Fitting a minibinder to the strand edge of a DUF3617 family protein

The edge of a beta strand poses a particular chemical problem. Its backbone offers hydrogen bonds much like those of any other strand, so a partner must also suit the side chains around it, which here mixed aromatic rings, small polar groups and charges of both signs. Our target was a DUF3617 family protein from Novosphingobium, possibly just one domain of it, and our binder had 70 residues. All structures and effects here came from a prediction model, and real binding may differ.

The target sequence: MKSGLLALAALLASTTASAGTPAAPLVTINGSGQGSWEVLCHVASAGGDETIRALGPDRPTLALTSLRRATCNYKNGARGPLTIAIVSTAFACPFTVSADASCETQFKPGAFGSIELRRKP

The starting binder: DELLEERLYEYEFDTEEEAYRAFRREYNRARREYYNDPRYAYETVFLVEELPDGRWRLQIRIRRYRRRRQ

Co-folded model of the target and the binder:
């Protein structure tokens, strides 16, 4: 409990020290898989729409800094499972996870689909 | 925004092509039906995967929220 508060305090200290540093992402999407995989996000922001993608294994991370919502299409290759982890305090976890669990899920080889990122209240 | 409901749908198909067509149909339907009503916000997840018996499964989860208008 104190350890969680200290970690949160460290994160808060990092965020409070951000006055002269780049803005922290609102959503970070991390992919991890043995084979080729892709996550392609269509991002709606105040400045317009854009498309951004992660490609495993070479570019496994998306950092989204200005968005109202995003729809992300994913496709895993045949070699092994793909784990997608989403880190955000501002956006809801689109996966079914237990309380206090990290927002992540694993996809079988060959799996594909879509996830929606929606901002919390 | 308050979560109002969560619906789960699951479909099975004999082939990947049938599952893909169903995924595209339901994906396009969701964009037409769910994103055009300003009273609500939606969060959708689509998953297509091969089952051990060689059939293909499409799973859809739809969460509906009441949106506060600004």
């Amino acid at each position: 409990m104190k350890s969680g508060l200290l970690a949160l305090a460290a994160l808060l200290a990092s965020t409070t020290a951000s006055a002269g540093t780049p803005a922290a992402p609102l959503v970070t999407i991390n992919g991890s898989g043995q084979g080729s995989w892709e996550v392609l996000c269509h991002v709606a922001s105040a400045g317009g729409d854009e498309t951004i993608r992660a490609l495993g294994p070479d570019r496994p991370t998306l950092a989204l800094t200005s968005l109202r919502r995003a729809t992300c299409n994913y496709k895993n290759g045949a070699r092994g499972p793909l784990t997608i982890a989403i880190v955000s305090t501002a956006f809801a976890c689109p996966f079914t996870v237990s309380a206090d669990a990290s927002c992540e899920t694993q996809f079988k080889p060959g799996a594909f689909g879509s996830i929606e990122l929606r901002r919390k209240p | 925004d308050e979560l109002l409901e969560e619906r789960l749908y699951e479909y099975e198909f004999d082939t990947e092509e049938e599952a893909y067509r169903a995924f595209r149909r339901e994906y396009n339907r969701a964009r037409r039906e769910y994103y055009n009503d300003p009273r609500y916000a939606y969060e959708t997840v689509f998953l297509v995967e091969e089952l051990p018996d060689g059939r293909w499964r499409l799973q859809i989860r739809i969460r509906r929220y009441r949106r506060r208008r600004q």

At the outset, the binder's second strand paired with the target's backbone at Phe112, Ser114 and Glu116. Its first helix lay against the same stretch, and its third strand reached toward the target's loops. In each round, a script made one or two swaps in the parent, meaning the best design up to that point.

Round one tried E16A in the binder's first helix, and predicted affinity increased. Glu16 had rested against the target's Phe112, whereas alanine made no lasting contact. Perhaps it helped to remove a charge from beside an aromatic ring, or perhaps alanine simply suited the helix. The swap was carried forward.

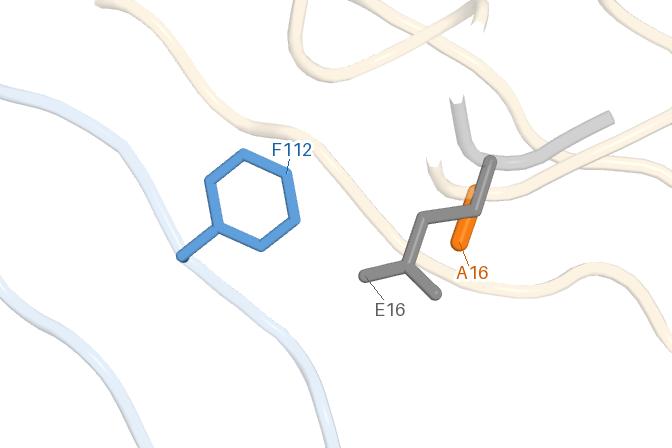
The E16A swap beside the target's Phe112, with the old side chain in gray, the new one in orange and target residues in blue. Only one of the repeated predictions is pictured each time, with dashes for its possible hydrogen bonds; the text follows the consensus of the predictions, so the two can differ.

Next came F46M in the second strand, which was predicted to be advantageous. The backbone at this position kept its hydrogen bonds to the target's Tyr74 and Ser114, while the ring's contact with Ser114 disappeared. A flexible methionine may have fitted more easily beside the paired strands, though the contacts alone did not explain the gain. Met46 joined the parent.

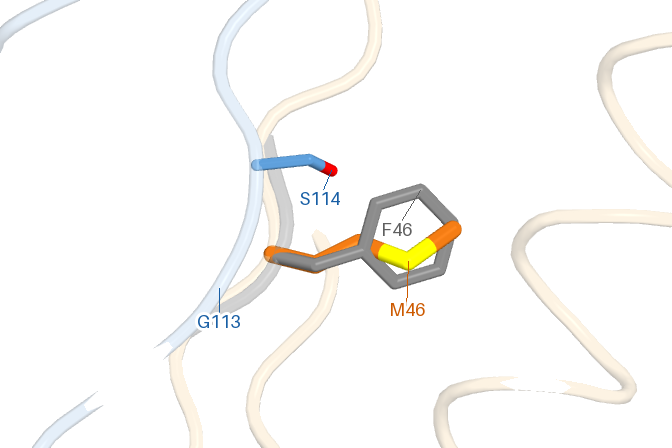
F46M with the target's Gly113 and Ser114.

With F23M, back in the helix, predicted affinity decreased sharply. Phe23 had covered the target's Phe112, Gly113 and Ser114, and without it the model could not place the binder reliably. Glycine has no side chain and leaves the backbone exposed, so a broad, flat ring plausibly covered this patch in a way methionine could not. The parent stayed as it was.

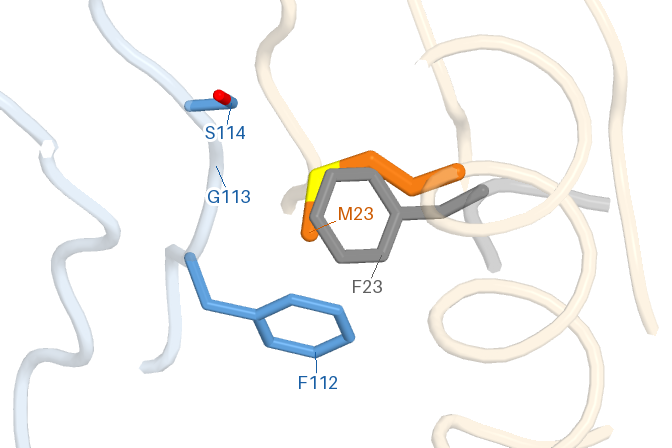
F23M with the target's Phe112, Gly113 and Ser114.

Round four combined T44E and M46L in the second strand, and the pair was predicted to be severely damaging. Thr44 had bonded to the target's Glu116 through both backbone and side chain. Glutamate kept the backbone bonds, but lost the side-chain bond and put one negative charge beside another. Leu46 preserved its backbone bonds and touched the target's Ser114. Repulsion was the likelier culprit, although neither swap was tested alone, and both were dropped.

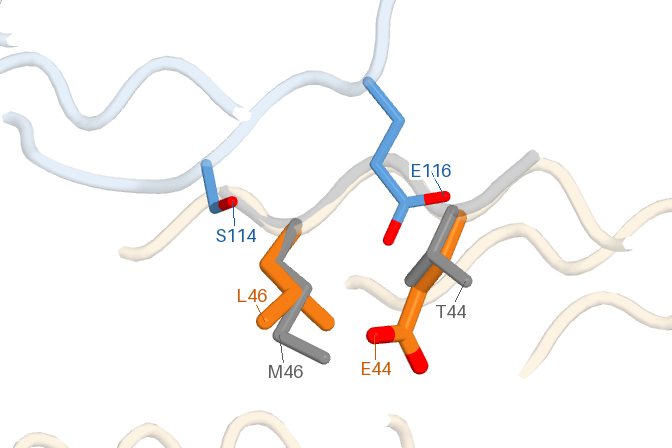
T44E and M46L with the target's Ser114 and Glu116.

The same positions then received T44Y and M46D, and predicted affinity fell steeply. No trustworthy complex emerged, so there were no new contacts to read. Tyrosine may have been too bulky to replace threonine beside the target's Glu116, and aspartate is generally a poor strand former. Either could have upset the pairing, and neither was kept.

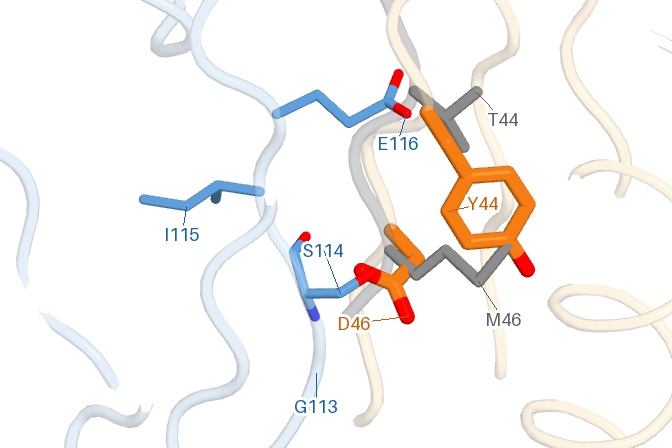
T44Y and M46D, overlaid on the parent's pose, with the target's Gly113, Ser114, Ile115 and Glu116.

Further along that strand, V48I was predicted to be highly damaging. Val48 had paired with the backbone of the target's Phe112 while also nestling against that residue. Isoleucine adds only one carbon, yet the binder no longer had a well-defined placement. That suggested very little spare room, and valine stayed.

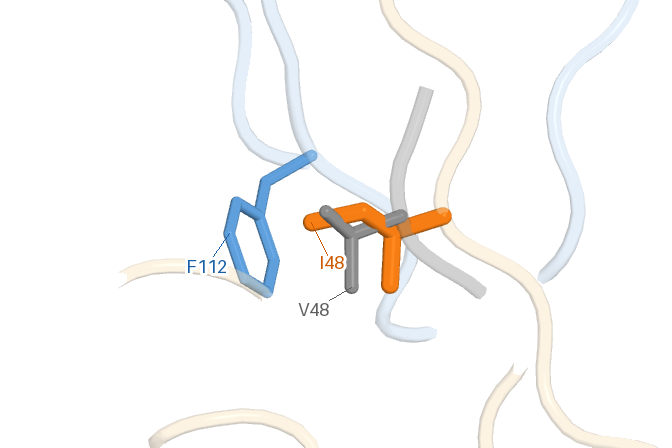
V48I, overlaid on the parent's pose, with the target's Phe112.

Round seven tried V48E, with a large decrease in predicted affinity. Here too the model settled on no convincing arrangement. Glutamate is longer than valine and would bring a charge into the nonpolar contact with the target's Phe112, so both size and chemistry may have counted against it. The parent was unchanged.

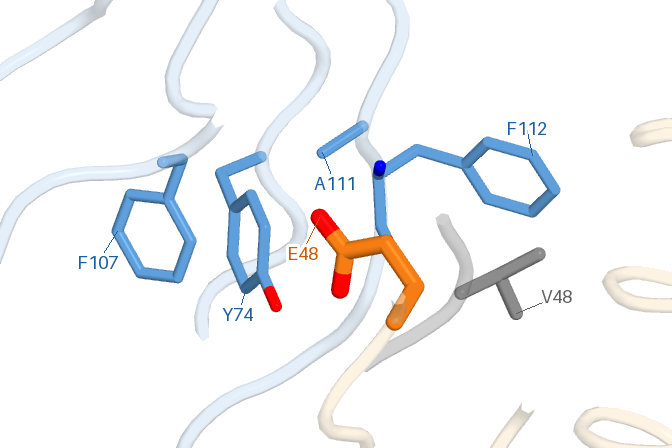
V48E, overlaid on the parent's pose, with the target's Tyr74, Phe107, Ala111 and Phe112.

In the helix, Y27T lowered predicted affinity. Tyr27 had stretched across the target's Thr71, Asn73 and Ser114, and threonine held no consistent contact with any of them. The binder's Tyr35 also lost its touch on the target's Glu116. It seemed that a long side chain was needed to span the gap from helix to sheet, and the tyrosine was retained.

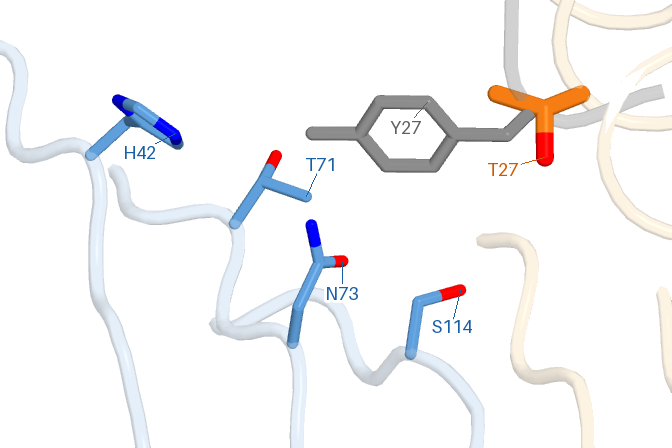
Y27T with the target's His42, Thr71, Asn73 and Ser114.

The swap F23I was predicted to be very damaging. As with methionine, the binder could not be positioned with confidence once the ring over the target's Phe112, Gly113 and Ser114 was gone. Both replacements were hydrophobic, which suggested that this patch called for the flat shape of phenylalanine as well as its greasiness. Phe23 remained.

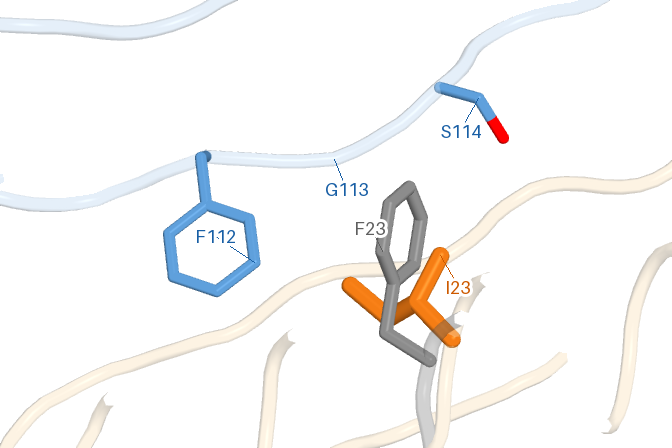
F23I, overlaid on the parent's pose, with the target's Phe112, Gly113 and Ser114.

Round ten brought E43Q and L47N into the second strand, and together they increased predicted affinity. Glu43 had only grazed the target. Glutamine hydrogen-bonded to the backbone of the target's Ala92 and Glu116 and lay against Pro94, Glu116 and Arg118. That made chemical sense, since an amide can donate hydrogen bonds where a charged carboxylate cannot. At position 47, leucine had leaned on the target's Tyr74 and Phe107; asparagine stayed against Phe107 and formed a hydrogen bond to Tyr74.

The third strand adjusted too. The binder's Arg63 gained bonds to the backbone of the target's Cys93 and Phe95, while its Arg61 let go of the Pro94 backbone. The credit could not be divided between the swaps, and both entered the parent.

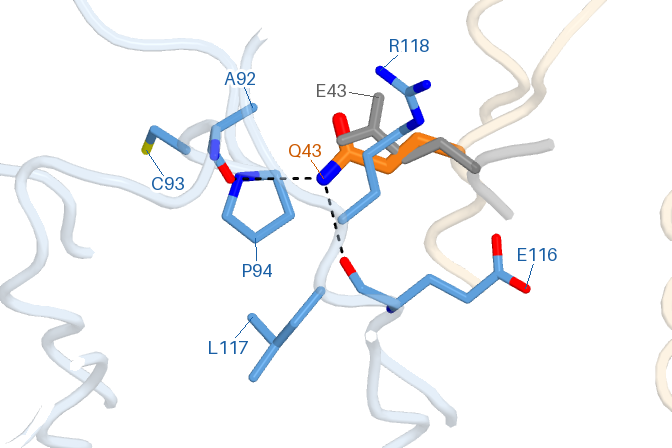
E43Q with the target's Ala92, Cys93, Pro94, Glu116, Leu117 and Arg118.

E49V, also in the second strand, was predicted to be damaging. Glu49 had formed a salt bridge with the target's Lys108. Valine still touched that lysine and reached the target's Ala111 as well, but the extra nonpolar contact apparently did not repay the lost charge pair. Glutamate was kept.

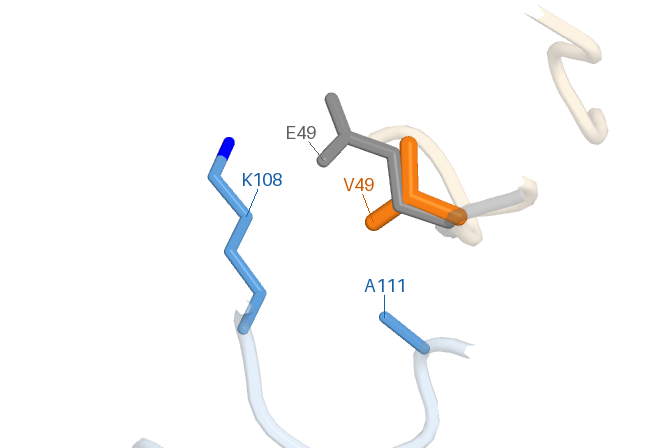
E49V with the target's Lys108 and Ala111.

Predicted affinity also decreased with Y42V, toward the other end of the strand. Tyr42 had merely brushed the target's Glu116 and Arg118. With valine, the binder's backbone gained a hydrogen bond to Arg118, but its Thr44 lost the side-chain bond to Glu116. The ring may have helped hold the neighbouring strand residues in place despite making little contact itself. The swap was set aside.

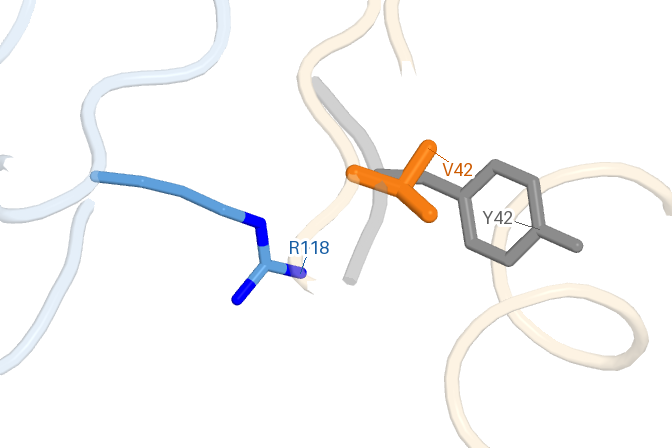
Y42V with the target's Arg118.

In the third strand, Y65N was predicted to be tolerated, with no clear change either way. Tyr65 had lain against the target's Arg118, while asparagine scarcely reached Arg118 or Pro121. The binder's Asp1 lost its salt bridge to Arg118, but its Tyr35 backbone and Asn36 gained hydrogen bonds to the target's Arg69. These changes may have offset one another, and the parent kept its tyrosine.

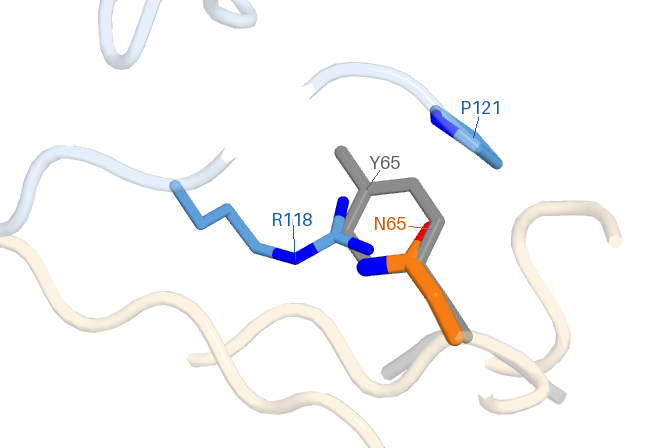
Y65N with the target's Arg118 and Pro121.

Round fourteen tried V48M, and predicted affinity dropped a long way. The model again found no dependable way to seat the binder. A branched, a charged and now a flexible replacement had all fared alike, and each was larger than valine. The simplest inference was a tight fit against the target's Phe112, so Val48 stayed.

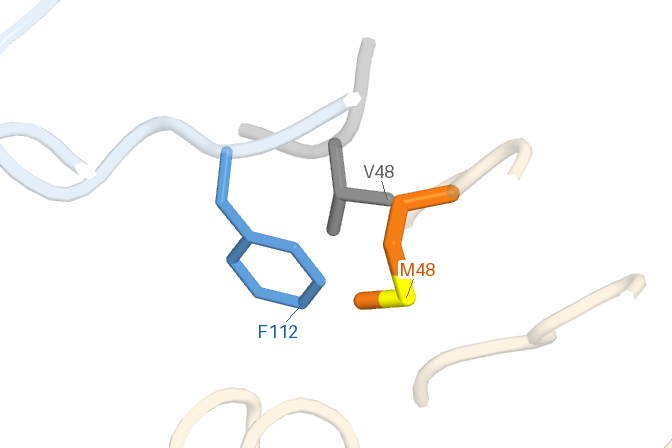
V48M, overlaid on the parent's pose, with the target's Phe112.

T44I and E49F, made together, were predicted to be strongly damaging. Isoleucine is branched like threonine but lacks its hydroxyl, and it lost both the side-chain bond and the backbone pairing with the target's Glu116, leaving only a bond from its own backbone. Phe49 touched the target's Lys108 and Ala111 but could not form the salt bridge. Elsewhere, the binder's Arg63 traded the backbone of the target's Cys93 for that of Pro94, and its Arg57 no longer sat near the like charge of Lys108. Both swaps removed polar interactions, so both may have contributed, and neither was adopted.

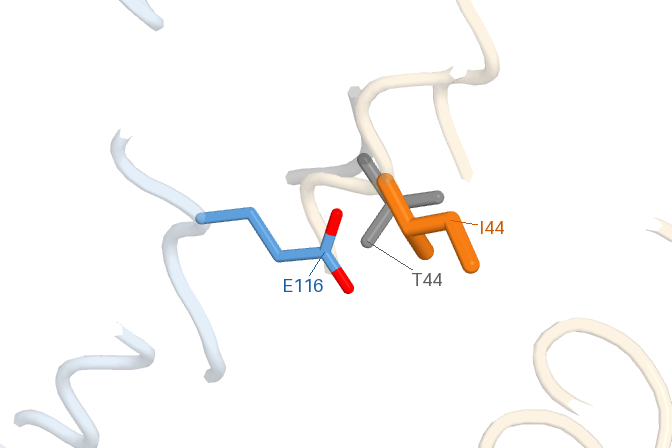
T44I with the target's Glu116.

With Y42F, predicted affinity was essentially unchanged. Phenylalanine skimmed the target's Glu116 and Arg118 just as tyrosine had. Set beside the valine result, this suggested that the ring was useful and its hydroxyl dispensable. With nothing gained, the parent kept Tyr42.

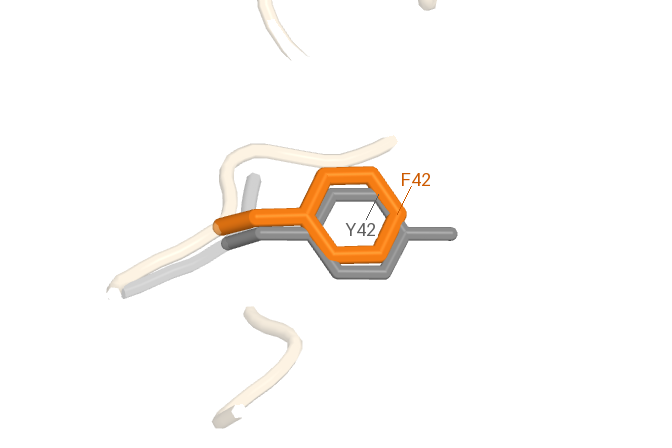
Y42F, with no target residue near enough to be drawn.

R61K, in the third strand, was predicted to be tolerated and made no real difference. In the parent, Arg61 made only glancing contact with the target's Thr96. Lysine hydrogen-bonded to Thr96 and to the backbone of the target's Pro94, but exposed bonds like these compete with water and may have been worth little. The swap was not carried forward.

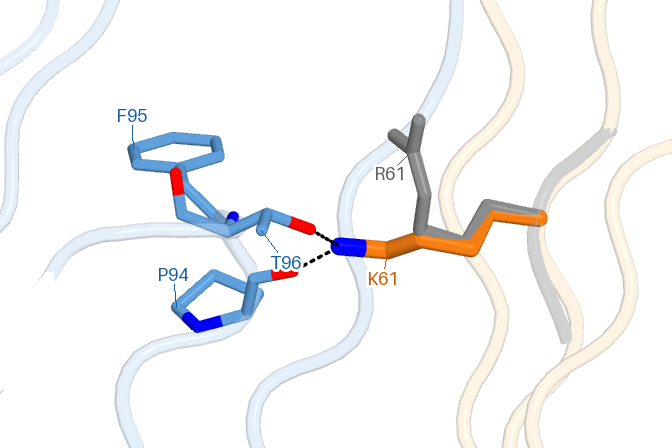
R61K with the target's Pro94, Phe95 and Thr96.

The best design overall was therefore the one from round ten, carrying E16A, F46M, E43Q and L47N. Its predicted affinity was far higher than that of the starting binder, and its interface was modelled with confidence.

The final binder: DELLEERLYEYEFDTAEEAYRAFRREYNRARREYYNDPRYAYQTVMNVEELPDGRWRLQIRIRRYRRRRQ

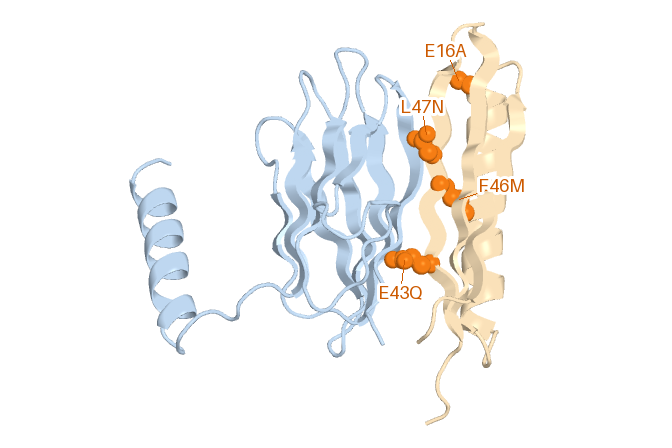
The whole final complex, with the target in pale blue, the binder in pale orange and the side chains that differ from the start as orange spheres.

So what did this target want? The predictions favored a binder strand paired through positions 44, 46 and 48 with the target's Glu116, Ser114 and Phe112. They favored a compact valine at 48, methionine over phenylalanine at 46, and a threonine at 44 able to hydrogen-bond to Glu116, although 44 was never changed alone. From the binder's helix, they favored a flat ring at 23 over the target's Gly113, a long aromatic at 27 reaching the target's Thr71 and Ser114, and alanine over glutamate at 16.

Around that core, the predictions favored amides at binder positions 43 and 47, taken as a pair, an acid at 49 facing the target's Lys108, and an aromatic ring at 42. Positions 61 and 65 accepted the alternatives tried. The changes to avoid, on this computed evidence, were enlarging the binder's Val48, removing its rings at 23, 27 or 42, giving up the salt bridge at 49, and probably placing an acid or a side chain that cannot hydrogen-bond opposite the target's Glu116.